Substitutions in a minibinder against TsaE

A phenylalanine in a loop is the most distinctive residue of this site on TsaE, a tRNA threonylcarbamoyladenosine biosynthesis protein from Actinomycetota. The target here, possibly one domain of the protein, was paired with a 67-residue helical minibinder. All structures and binding effects below are model predictions, and experiments might show otherwise.

Target sequence: MNKIDVTLDELDNFTKEYLLDLPVPSVVGFQGSLGAGKTTIIKNIIKNLEIEEMVTSPTFNIVRSYKKDDLDVYHVDLYRISSIHEFYDLDLPLFKENTLFFIEWSDLLPAANLDNWRLIKIEVIDEKTRKIEY

Starting binder sequence: SLEELVKRMNPNQKVIYVILADKLDYLKSRYEKDKKNGKSEYKQKFINFKKQFEEYLKRVEEEIKKQ

Predicted complex (target, then binder):
Amino acid sequence: MNKIDVTLDELDNFTKEYLLDLPVPSVVGFQGSLGAGKTTIIKNIIKNLEIEEMVTSPTFNIVRSYKKDDLDVYHVDLYRISSIHEFYDLDLPLFKENTLFFIEWSDLLPAANLDNWRLIKIEVIDEKTRKIEY
Amino acid sequence: SLEELVKRMNPNQKVIYVILADKLDYLKSRYEKDKKNGKSEYKQKFINFKKQFEEYLKRVEEEIKKQ
């Protein structure tokens, strides 16, 4: 686990550097309290992936899909689901090569307690500063 | 064996494997429940997912061999 204090002004550089070492495919979990910045950091990551197309779906409040060439990117928010089975019924392509999953509220997943899971933990330090563990 | 393959998985492969295996158990359970009730909604979903899961395991095995 790496730990760093990141301000809003530093967020863009942080996510650019994070992406340099992110293998494909990956499943990345995001943990932190409501309002800690999980959605903000994921949006910045997606901006820095230079996405060309956002795919609209009837479940967009749970899953947002993005495409760049042969790379598929999924932003998943599990906050409002009550059972992991709802997630499974979405039929997301977890098998597929060239995919990235960024999952908010990932504690619901069966992998949540694996020692080696790629997790980003976010803690509020002050109004402009977050402590990021990655 | 599957146990040996899982031991050799990298962290990303293992995270994906754990999620997929749990989903497979869920679909199997729904298929069996449907069968008792004369329904078939989850039969094809389970069969298709099991095939995809087996294909994933084969790809992981091939990736490990290349290392």
């Amino acid at each position: 686990m790496n730990k760093i204090d990141v301000t809003l002004d530093e967020l863009d550089n942080f996510t650019k550097e994070y992406l340099l070492d992110l293998p494909v495919p990956s499943v990345v979990g995001f943990q932190g309290s409501l309002g800690a910045g999980k959605t903000t950091i994921i949006k910045n990551i997606i901006k820095n992936l230079e996405i060309e197309e956002m795919v609209t779906s009837p479940t967009f409040n749970i899953v947002r899909s993005y495409k760049k060439d042969d790379l598929d990117v999924y932003h998943v928010d599990l906050y409002r689901i009550s059972s992991i089975h709802e997630f499974y019924d979405l039929d997301l392509p977890l098998f597929k090569e060239n995919t990235l999953f960024f999952i908010e509220w990932s504690d619901l997943l069966p992998a949540a307690n694996l020692d080696n899971w790629r997790l980003i933990k976010i803690e509020v330090i002050d109004e402009k500063t977050r402590k990021i563990e990655y | 064996s599957l146990e040996e393959l899982v031991k050799r998985m990298n962290p990303n492969q293992k995270v994906i494997y754990v999620i997929l295996a749990d989903k497979l158990d869920y679909l199997k359970s729904r298929y069996e429940k449907d069968k008792k009730n004369g329904k078939s909604e989850y039969k094809q979903k389970f069969i298709n997912f099991k095939k995809q899961f087996e294909e994933y395991l084969k790809r992981v095995e091939e990736e490990i061999k290349k290392q």

The binder's second helix ran from target Ser26, Val27 and Trp117, past Pro110 and Ala111, to Tyr88, Asp89 and Asp91. Its third helix lay against that loop phenylalanine, Phe95. Each design was made from the best design so far and compared with it. Substitutions always refer to binder residues.

The first design was Ile16→Ala + Lys23→Glu + Tyr26→Arg + Phe49→Arg. Ile16 had rested on target Pro25, and Phe49 on Phe95. Lys23 had paired with target Asp91, and Tyr26 had hydrogen-bonded to Asp89. Predicted affinity was far lower, and the starting design was kept. The model could not place the variant reliably. Putting a carboxylate near Asp91 while removing nonpolar surface was a plausible cause.

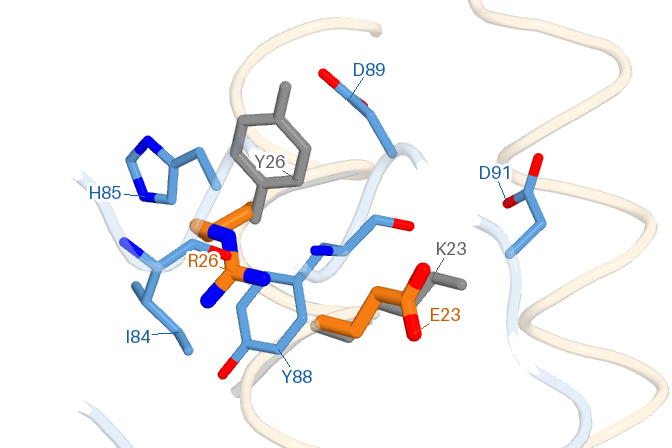
Tyr26→Arg and Lys23→Glu overlaid on the earlier pose near target Tyr88, Asp89 and Asp91, with old side chains gray, new ones orange and target residues blue. In every panel, a dashed line is a polar contact in that particular model; the discussion ignores those that don't recur across predictions.

In Val15→Ala + Phe53→Leu, the valine had packed against target Val27 and Trp117, while Phe53, in the third helix, had no lasting target contact. The pair was predicted to strengthen binding, and both substitutions were carried forward. Ala15 only grazed Val27, Ala111, Leu114 and Trp117, and Leu53 made no lasting contact either. A smaller residue at 15 may have let the helix settle better, although an indirect effect of Leu53 could not be excluded.

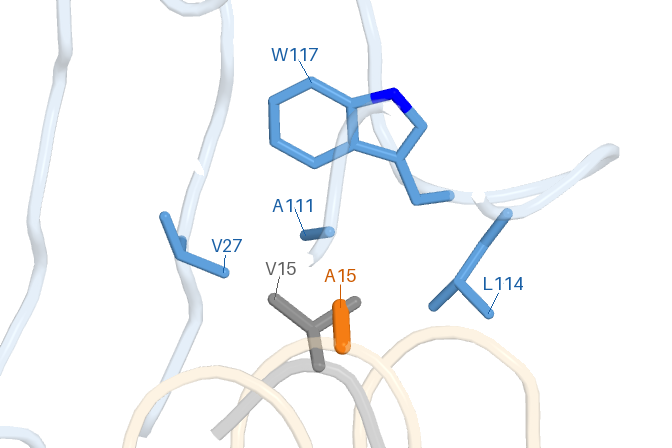
Val15→Ala beside target Val27, Ala111, Leu114 and Trp117.

Next came Ala15→Thr + Lys23→Arg + Arg30→Lys + Tyr56→Gln. Lys23 had bonded to the target's Tyr88 backbone and Asp91, whereas Ala15, Arg30 and Tyr56 had only brushed the target. This design was inferior by the score. Arg23 preserved the lysine's interactions and Thr15 met Trp117, but binder Asn12 stopped packing against Ser26 and Val18 left Ala111. Added bulk at 15 may have shifted the helix.

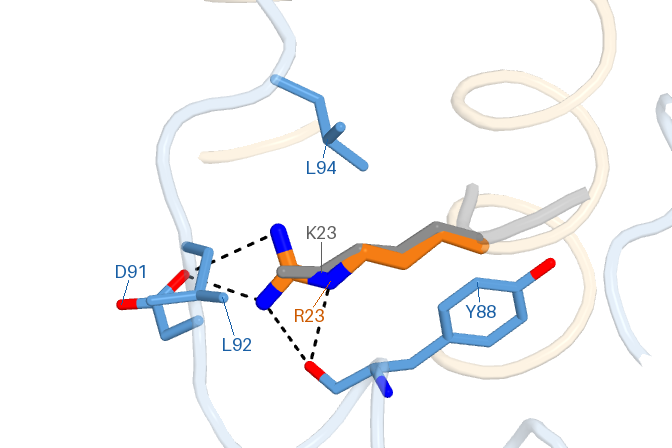
Lys23→Arg near target Tyr88, Asp91 and Leu94.

Leu20→Ala + Lys45→Arg changed a leucine lying on target Leu94 and Phe95 and a third-helix lysine paired with Asp91. Predicted affinity was essentially unchanged, and the pair was not adopted. Ala20 still touched Phe95, binder Ile19 took up contact with Leu94, and Arg45 reached both Asp89 and Asp91. These gains may have offset lost packing, including that of binder Ile16 on Pro25.

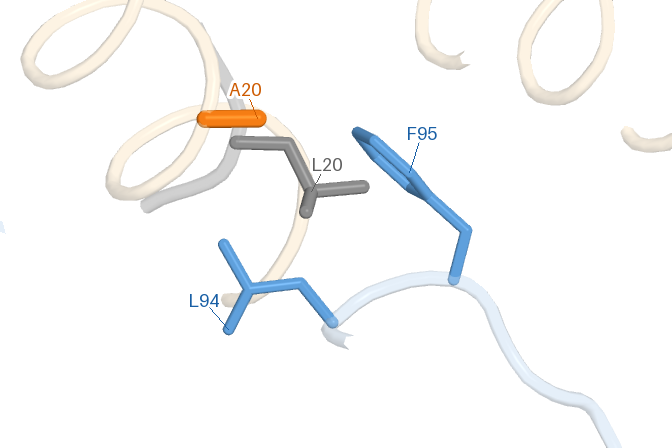
Leu20→Ala beside target Leu94 and Phe95.

Asn12→His + Ile19→Phe + Tyr26→Phe + Tyr42→Phe involved both ends of the interface and its middle. Asn12 had hydrogen-bonded to target Ser26 and the Pro25 backbone, Ile19 had sat among Val27, Phe95, Pro110 and Ala111, and both tyrosines had bonded to Asp89. The model found this design far less likely to bind and gave it no dependable pose. Phenylalanine lacks the hydroxyl that served Asp89, and a ring at 19 may also have been too large.

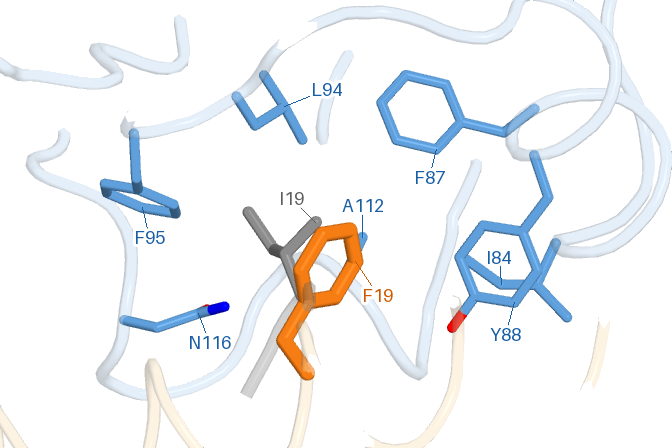
Ile19→Phe with target Tyr88, Leu94 and Phe95.

The following design was Pro11→Gly + Ala15→Val + Ile19→Val + Gln52→Ser. Pro11 had rested on target Asn116, Ala15 near Trp117 and Ile19 in the nonpolar center, while Gln52 had no steady partner. The combination was computed to be unfavorable. Val15 packed against Val27, Ala111 and Trp117, and Ser52 met Phe95, but Gly11 scarcely reached Asn116 and Val19 touched only Leu94 and Pro110. Binder Asn12 traded its Ser26 hydrogen bond for one to the Val27 backbone, suggesting a displaced helix.

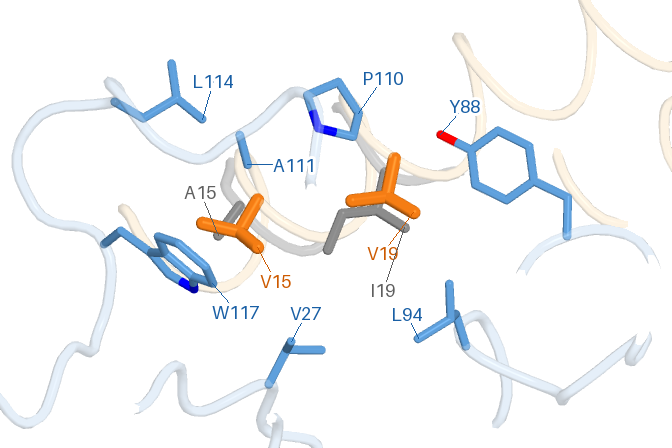
Ile19→Val and Ala15→Val near target Val27, Leu94, Pro110 and Trp117.

Asn12→Ile + Ile16→Phe + Asp22→Val + Tyr56→Met replaced the hydrogen-bonding partners of target Ser26 (Asn12) and Tyr88 (Asp22). Ile16 had contacted Pro25 and Phe95, and Tyr56 had skimmed Phe95. The set was predicted to weaken binding greatly, and no convincing complex emerged. Isoleucine and valine side chains cannot form hydrogen bonds, so the helix probably lost polar anchors, though crowding by Phe16 was also possible.

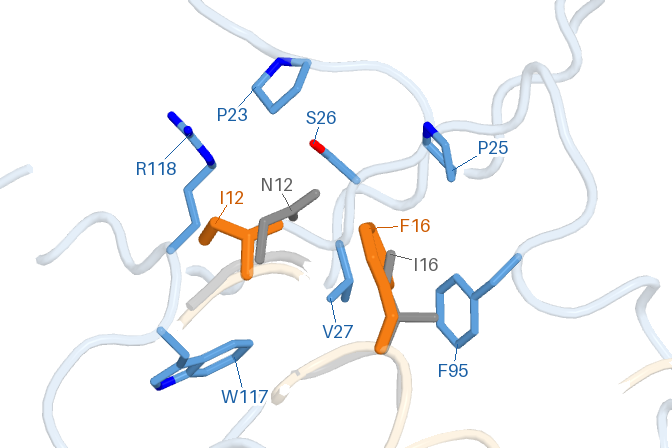
Asn12→Ile and Ile16→Phe overlaid on the earlier pose near target Pro25, Ser26, Val27 and Phe95.

Before Arg30→Asn + Phe49→Tyr, the arginine had lightly touched target Asp89 and the phenylalanine had packed against Leu94. Predicted affinity fell. Neither new residue held a target contact, and binder Tyr42 lost its hydrogen bond to Asp89. The added hydroxyl may have suited the nonpolar Leu94 poorly, or removing a positive charge near Asp89 may have been the cost.

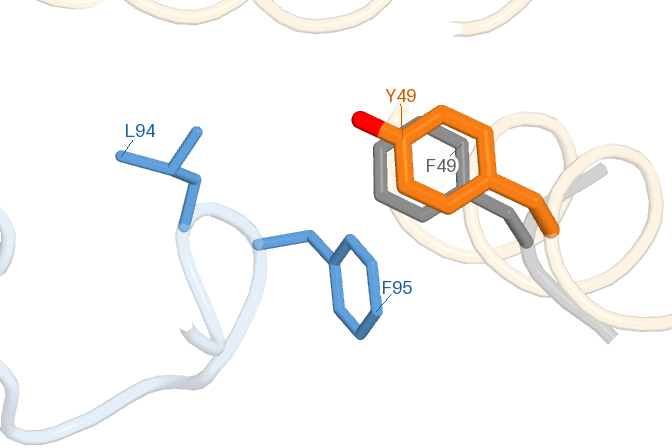
Phe49→Tyr beside target Leu94 and Phe95.

Lys14→Arg + Leu20→Lys altered second-helix residues that had packed against target Leu114 and against Leu94 and Phe95, respectively. The result was far inferior by the score, with the binder's placement left uncertain. Lys20 was the likelier cause, since it brought a charge to a nonpolar patch, while arginine at 14 kept the existing charge.

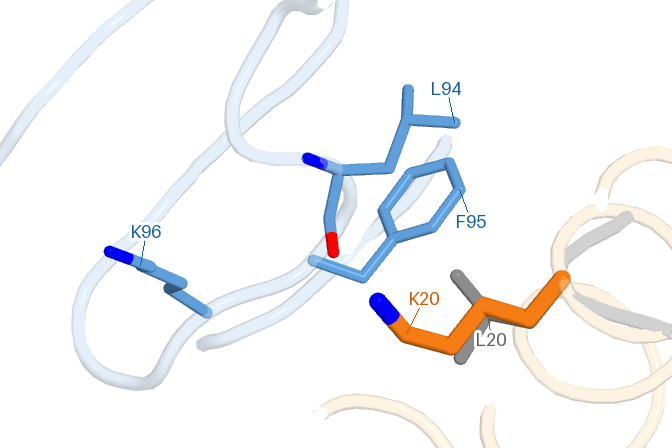
Leu20→Lys overlaid on the earlier pose near target Leu94, Phe95 and Lys96.

Another design combined Asn12→Ser + Ala15→Val + Phe49→His + Glu61→Lys. Asn12 had bonded to target Pro25 and Ser26, Ala15 had grazed Val27 and Trp117, Phe49 had lain on Leu94, and Glu61 had no regular contact. By the model, it was less likely to bind. Ser12 formed neither hydrogen bond, and His49 and Lys61 did not engage the target. Val15 packed more closely, but binder Ile19 left Val27 and Ala111. Both the lost anchor at 12 and this loosening could have contributed.

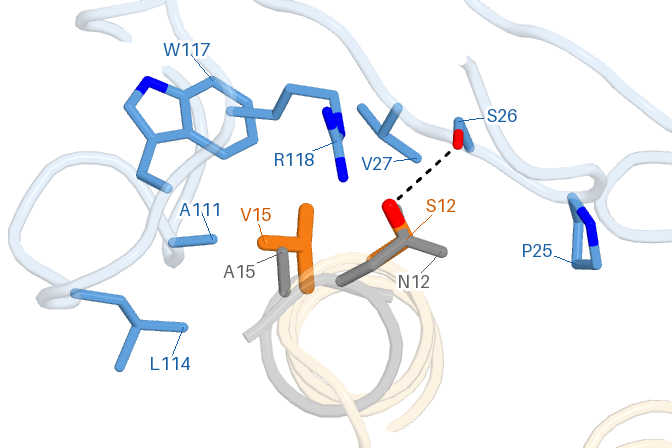
Asn12→Ser and Ala15→Val near target Pro25, Ser26, Val27 and Trp117.

In Lys14→Arg + Ala15→Leu + Leu20→Lys + Tyr56→Phe, Lys14 had touched target Leu114 and Leu20 had covered Leu94 and Phe95. Ala15 and Tyr56 had made glancing contacts near Trp117 and Phe95, respectively. The change was computed to be highly unfavorable. Leu15 reached Phe95, Ala111 and Trp117, but Arg14 and Lys20 hardly met the target, Phe56 lost contact, and binder Asn12 lost its hydrogen bonds. Extra packing at 15 apparently did not compensate.

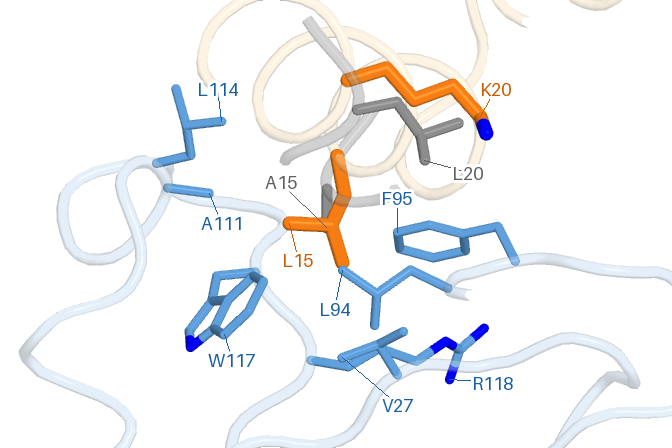
Ala15→Leu and Leu20→Lys near target Val27, Leu94, Phe95 and Trp117.

Lys14→Leu + Ala15→Tyr + Ile16→Val + Arg30→Ile lay entirely in the second helix. Lys14 had rested on target Leu114 and Ile16 on Pro25 and Phe95, with Ala15 just reaching Trp117 and Arg30 just reaching Asp89. Predicted affinity was much lower. Leu14 kept its contact and Tyr15 packed against Val27, Leu109, Ala111 and Trp117, but Val16 and Ile30 contributed little. Binder Asn12 lost its bond to Ser26, and Tyr42 its bond to Asp89. The large ring may have pushed the helix out of position.

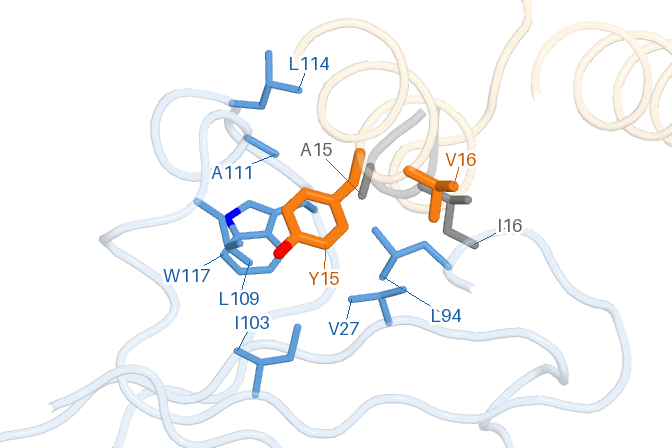
Ala15→Tyr and Ile16→Val near target Val27, Leu94, Leu109 and Trp117.

Tyr26→Trp + Arg30→Lys concerned the acidic end of the site. Tyr26 had packed against target His85, Tyr88 and Asp89 and hydrogen-bonded to Asp89, which Arg30 also brushed. These substitutions were predicted to weaken binding. Trp26 retained the packing without the hydrogen bond, Lys30 made no stable contact, and binder Tyr42 also released Asp89. Aromatic surface alone seemed insufficient there.

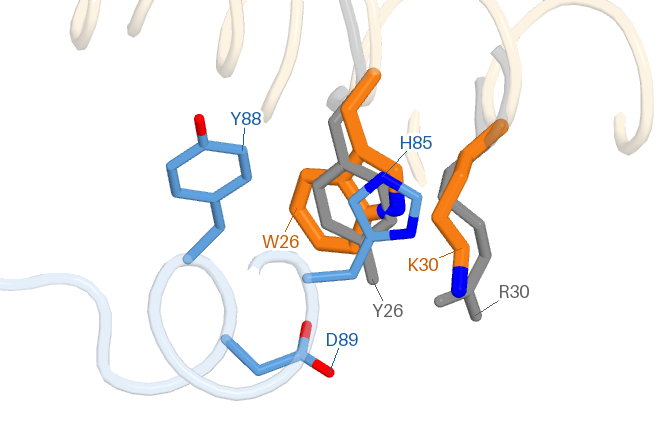
Tyr26→Trp and Arg30→Lys beside target His85, Tyr88 and Asp89.

Tyr26→Ile + Phe49→Trp replaced the same Asp89-bonded tyrosine along with the ring lying on target Leu94. The design was inferior by the score. Trp49 stayed on Leu94, while Ile26 touched only His85 and Tyr88, and binder Tyr42 again let go of Asp89. Binder Arg30 gained bonds to His85 and Asp89, but these apparently could not replace the tyrosine hydroxyls.

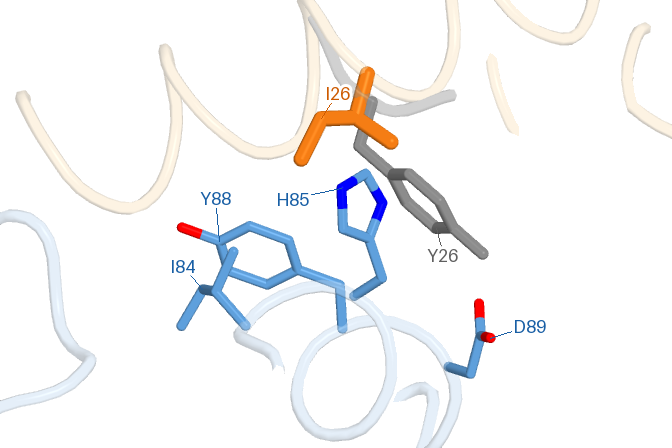
Tyr26→Ile near target His85, Tyr88 and Asp89.

With Ala15→Met + Lys23→Tyr, the residues replaced were the alanine facing target Trp117 and the lysine bonded to Asp91 and the Tyr88 backbone. Binding was much less likely, by the model. Met15 packed against Leu109, Ala111 and Trp117, and Tyr23 against Tyr88 and Leu94, but the lysine's polar interactions vanished. So did the hydrogen bonds from binder Tyr42 to Asp89 and Arg59 to the Phe95 backbone. Lost charge pairing and bulk at 15 were both plausible causes.

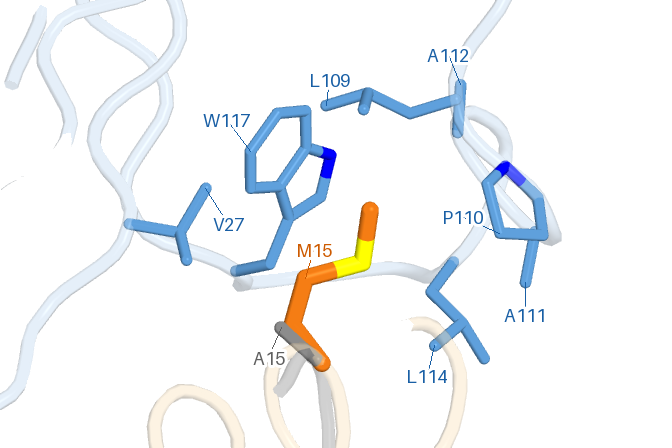
Ala15→Met among target Val27, Leu109, Ala111 and Trp117.

Asn12→Thr + Leu20→Ala + Lys45→Arg + Gln52→Glu revisited an earlier pair with two additions. Asn12 had bonded to target Pro25 and Ser26, Leu20 had covered Leu94 and Phe95, Lys45 had paired with Asp91, and Gln52 had no steady partner. Predicted affinity was higher, and all four were kept. Thr12 retained the Pro25 backbone bond and packed against Pro25 and Ser26. Ala20 and Glu52 touched Phe95, and Arg45 bridged Asp89 and Asp91. Because Leu20→Ala + Lys45→Arg alone had been neutral, the gain probably required Thr12, Glu52 or both.

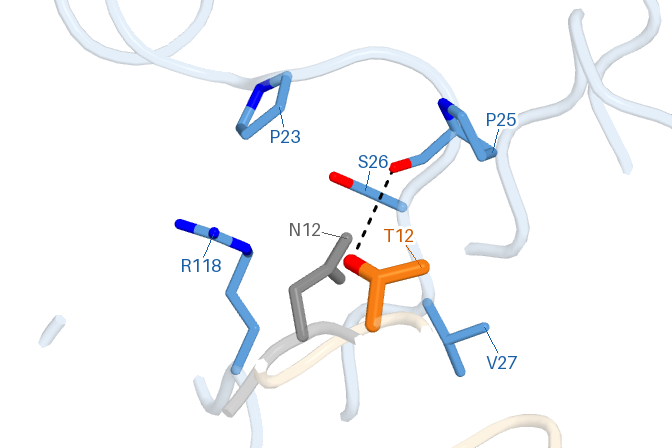
Asn12→Thr beside target Pro25, Ser26 and Val27.

That design was the best overall, with a confidently modelled interface and far higher predicted affinity than the start. It carried Asn12→Thr + Val15→Ala + Leu20→Ala + Lys45→Arg + Gln52→Glu + Phe53→Leu.

Final binder sequence: SLEELVKRMNPTQKAIYVIAADKLDYLKSRYEKDKKNGKSEYKQRFINFKKELEEYLKRVEEEIKKQ

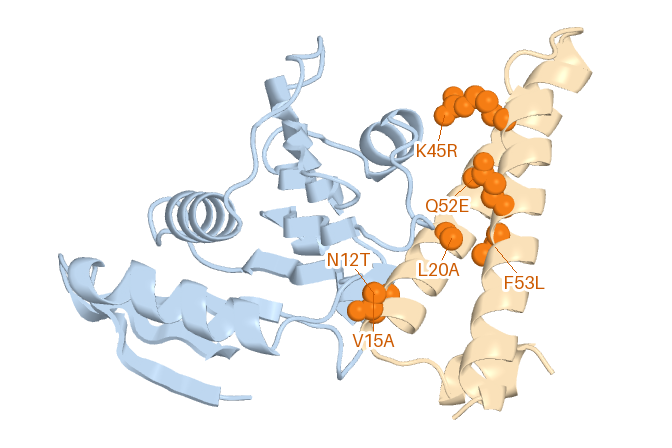
The final complex, with the target pale blue, the binder pale orange and side chains differing from the start as orange spheres.

Although no substitution was tested alone, the predictions favored a nonpolar center held between polar anchors. Binder Ile16, Val18 and Ile19 covered the target surface from Val27 and Leu94 to Pro110 and Ala111, while Ala20, Phe49, Leu53 and Tyr56 gathered around Phe95, whose backbone bonded to Arg59. At one end, the model preferred threonine or asparagine at 12, hydrogen-bonded to the target's Pro25 backbone, and a small alanine at 15. At the other, it favored Asp22 bonded to target Tyr88, tyrosine hydroxyls at 26 and 42 for Asp89, and positive side chains at 23 and 45 for Asp91. The predictions argued against anything larger than alanine at 15, lysine at 20, polar replacements for Phe49, loss of the positive charge at 23, and exchanging the hydrogen-bonding anchors for nonpolar bulk.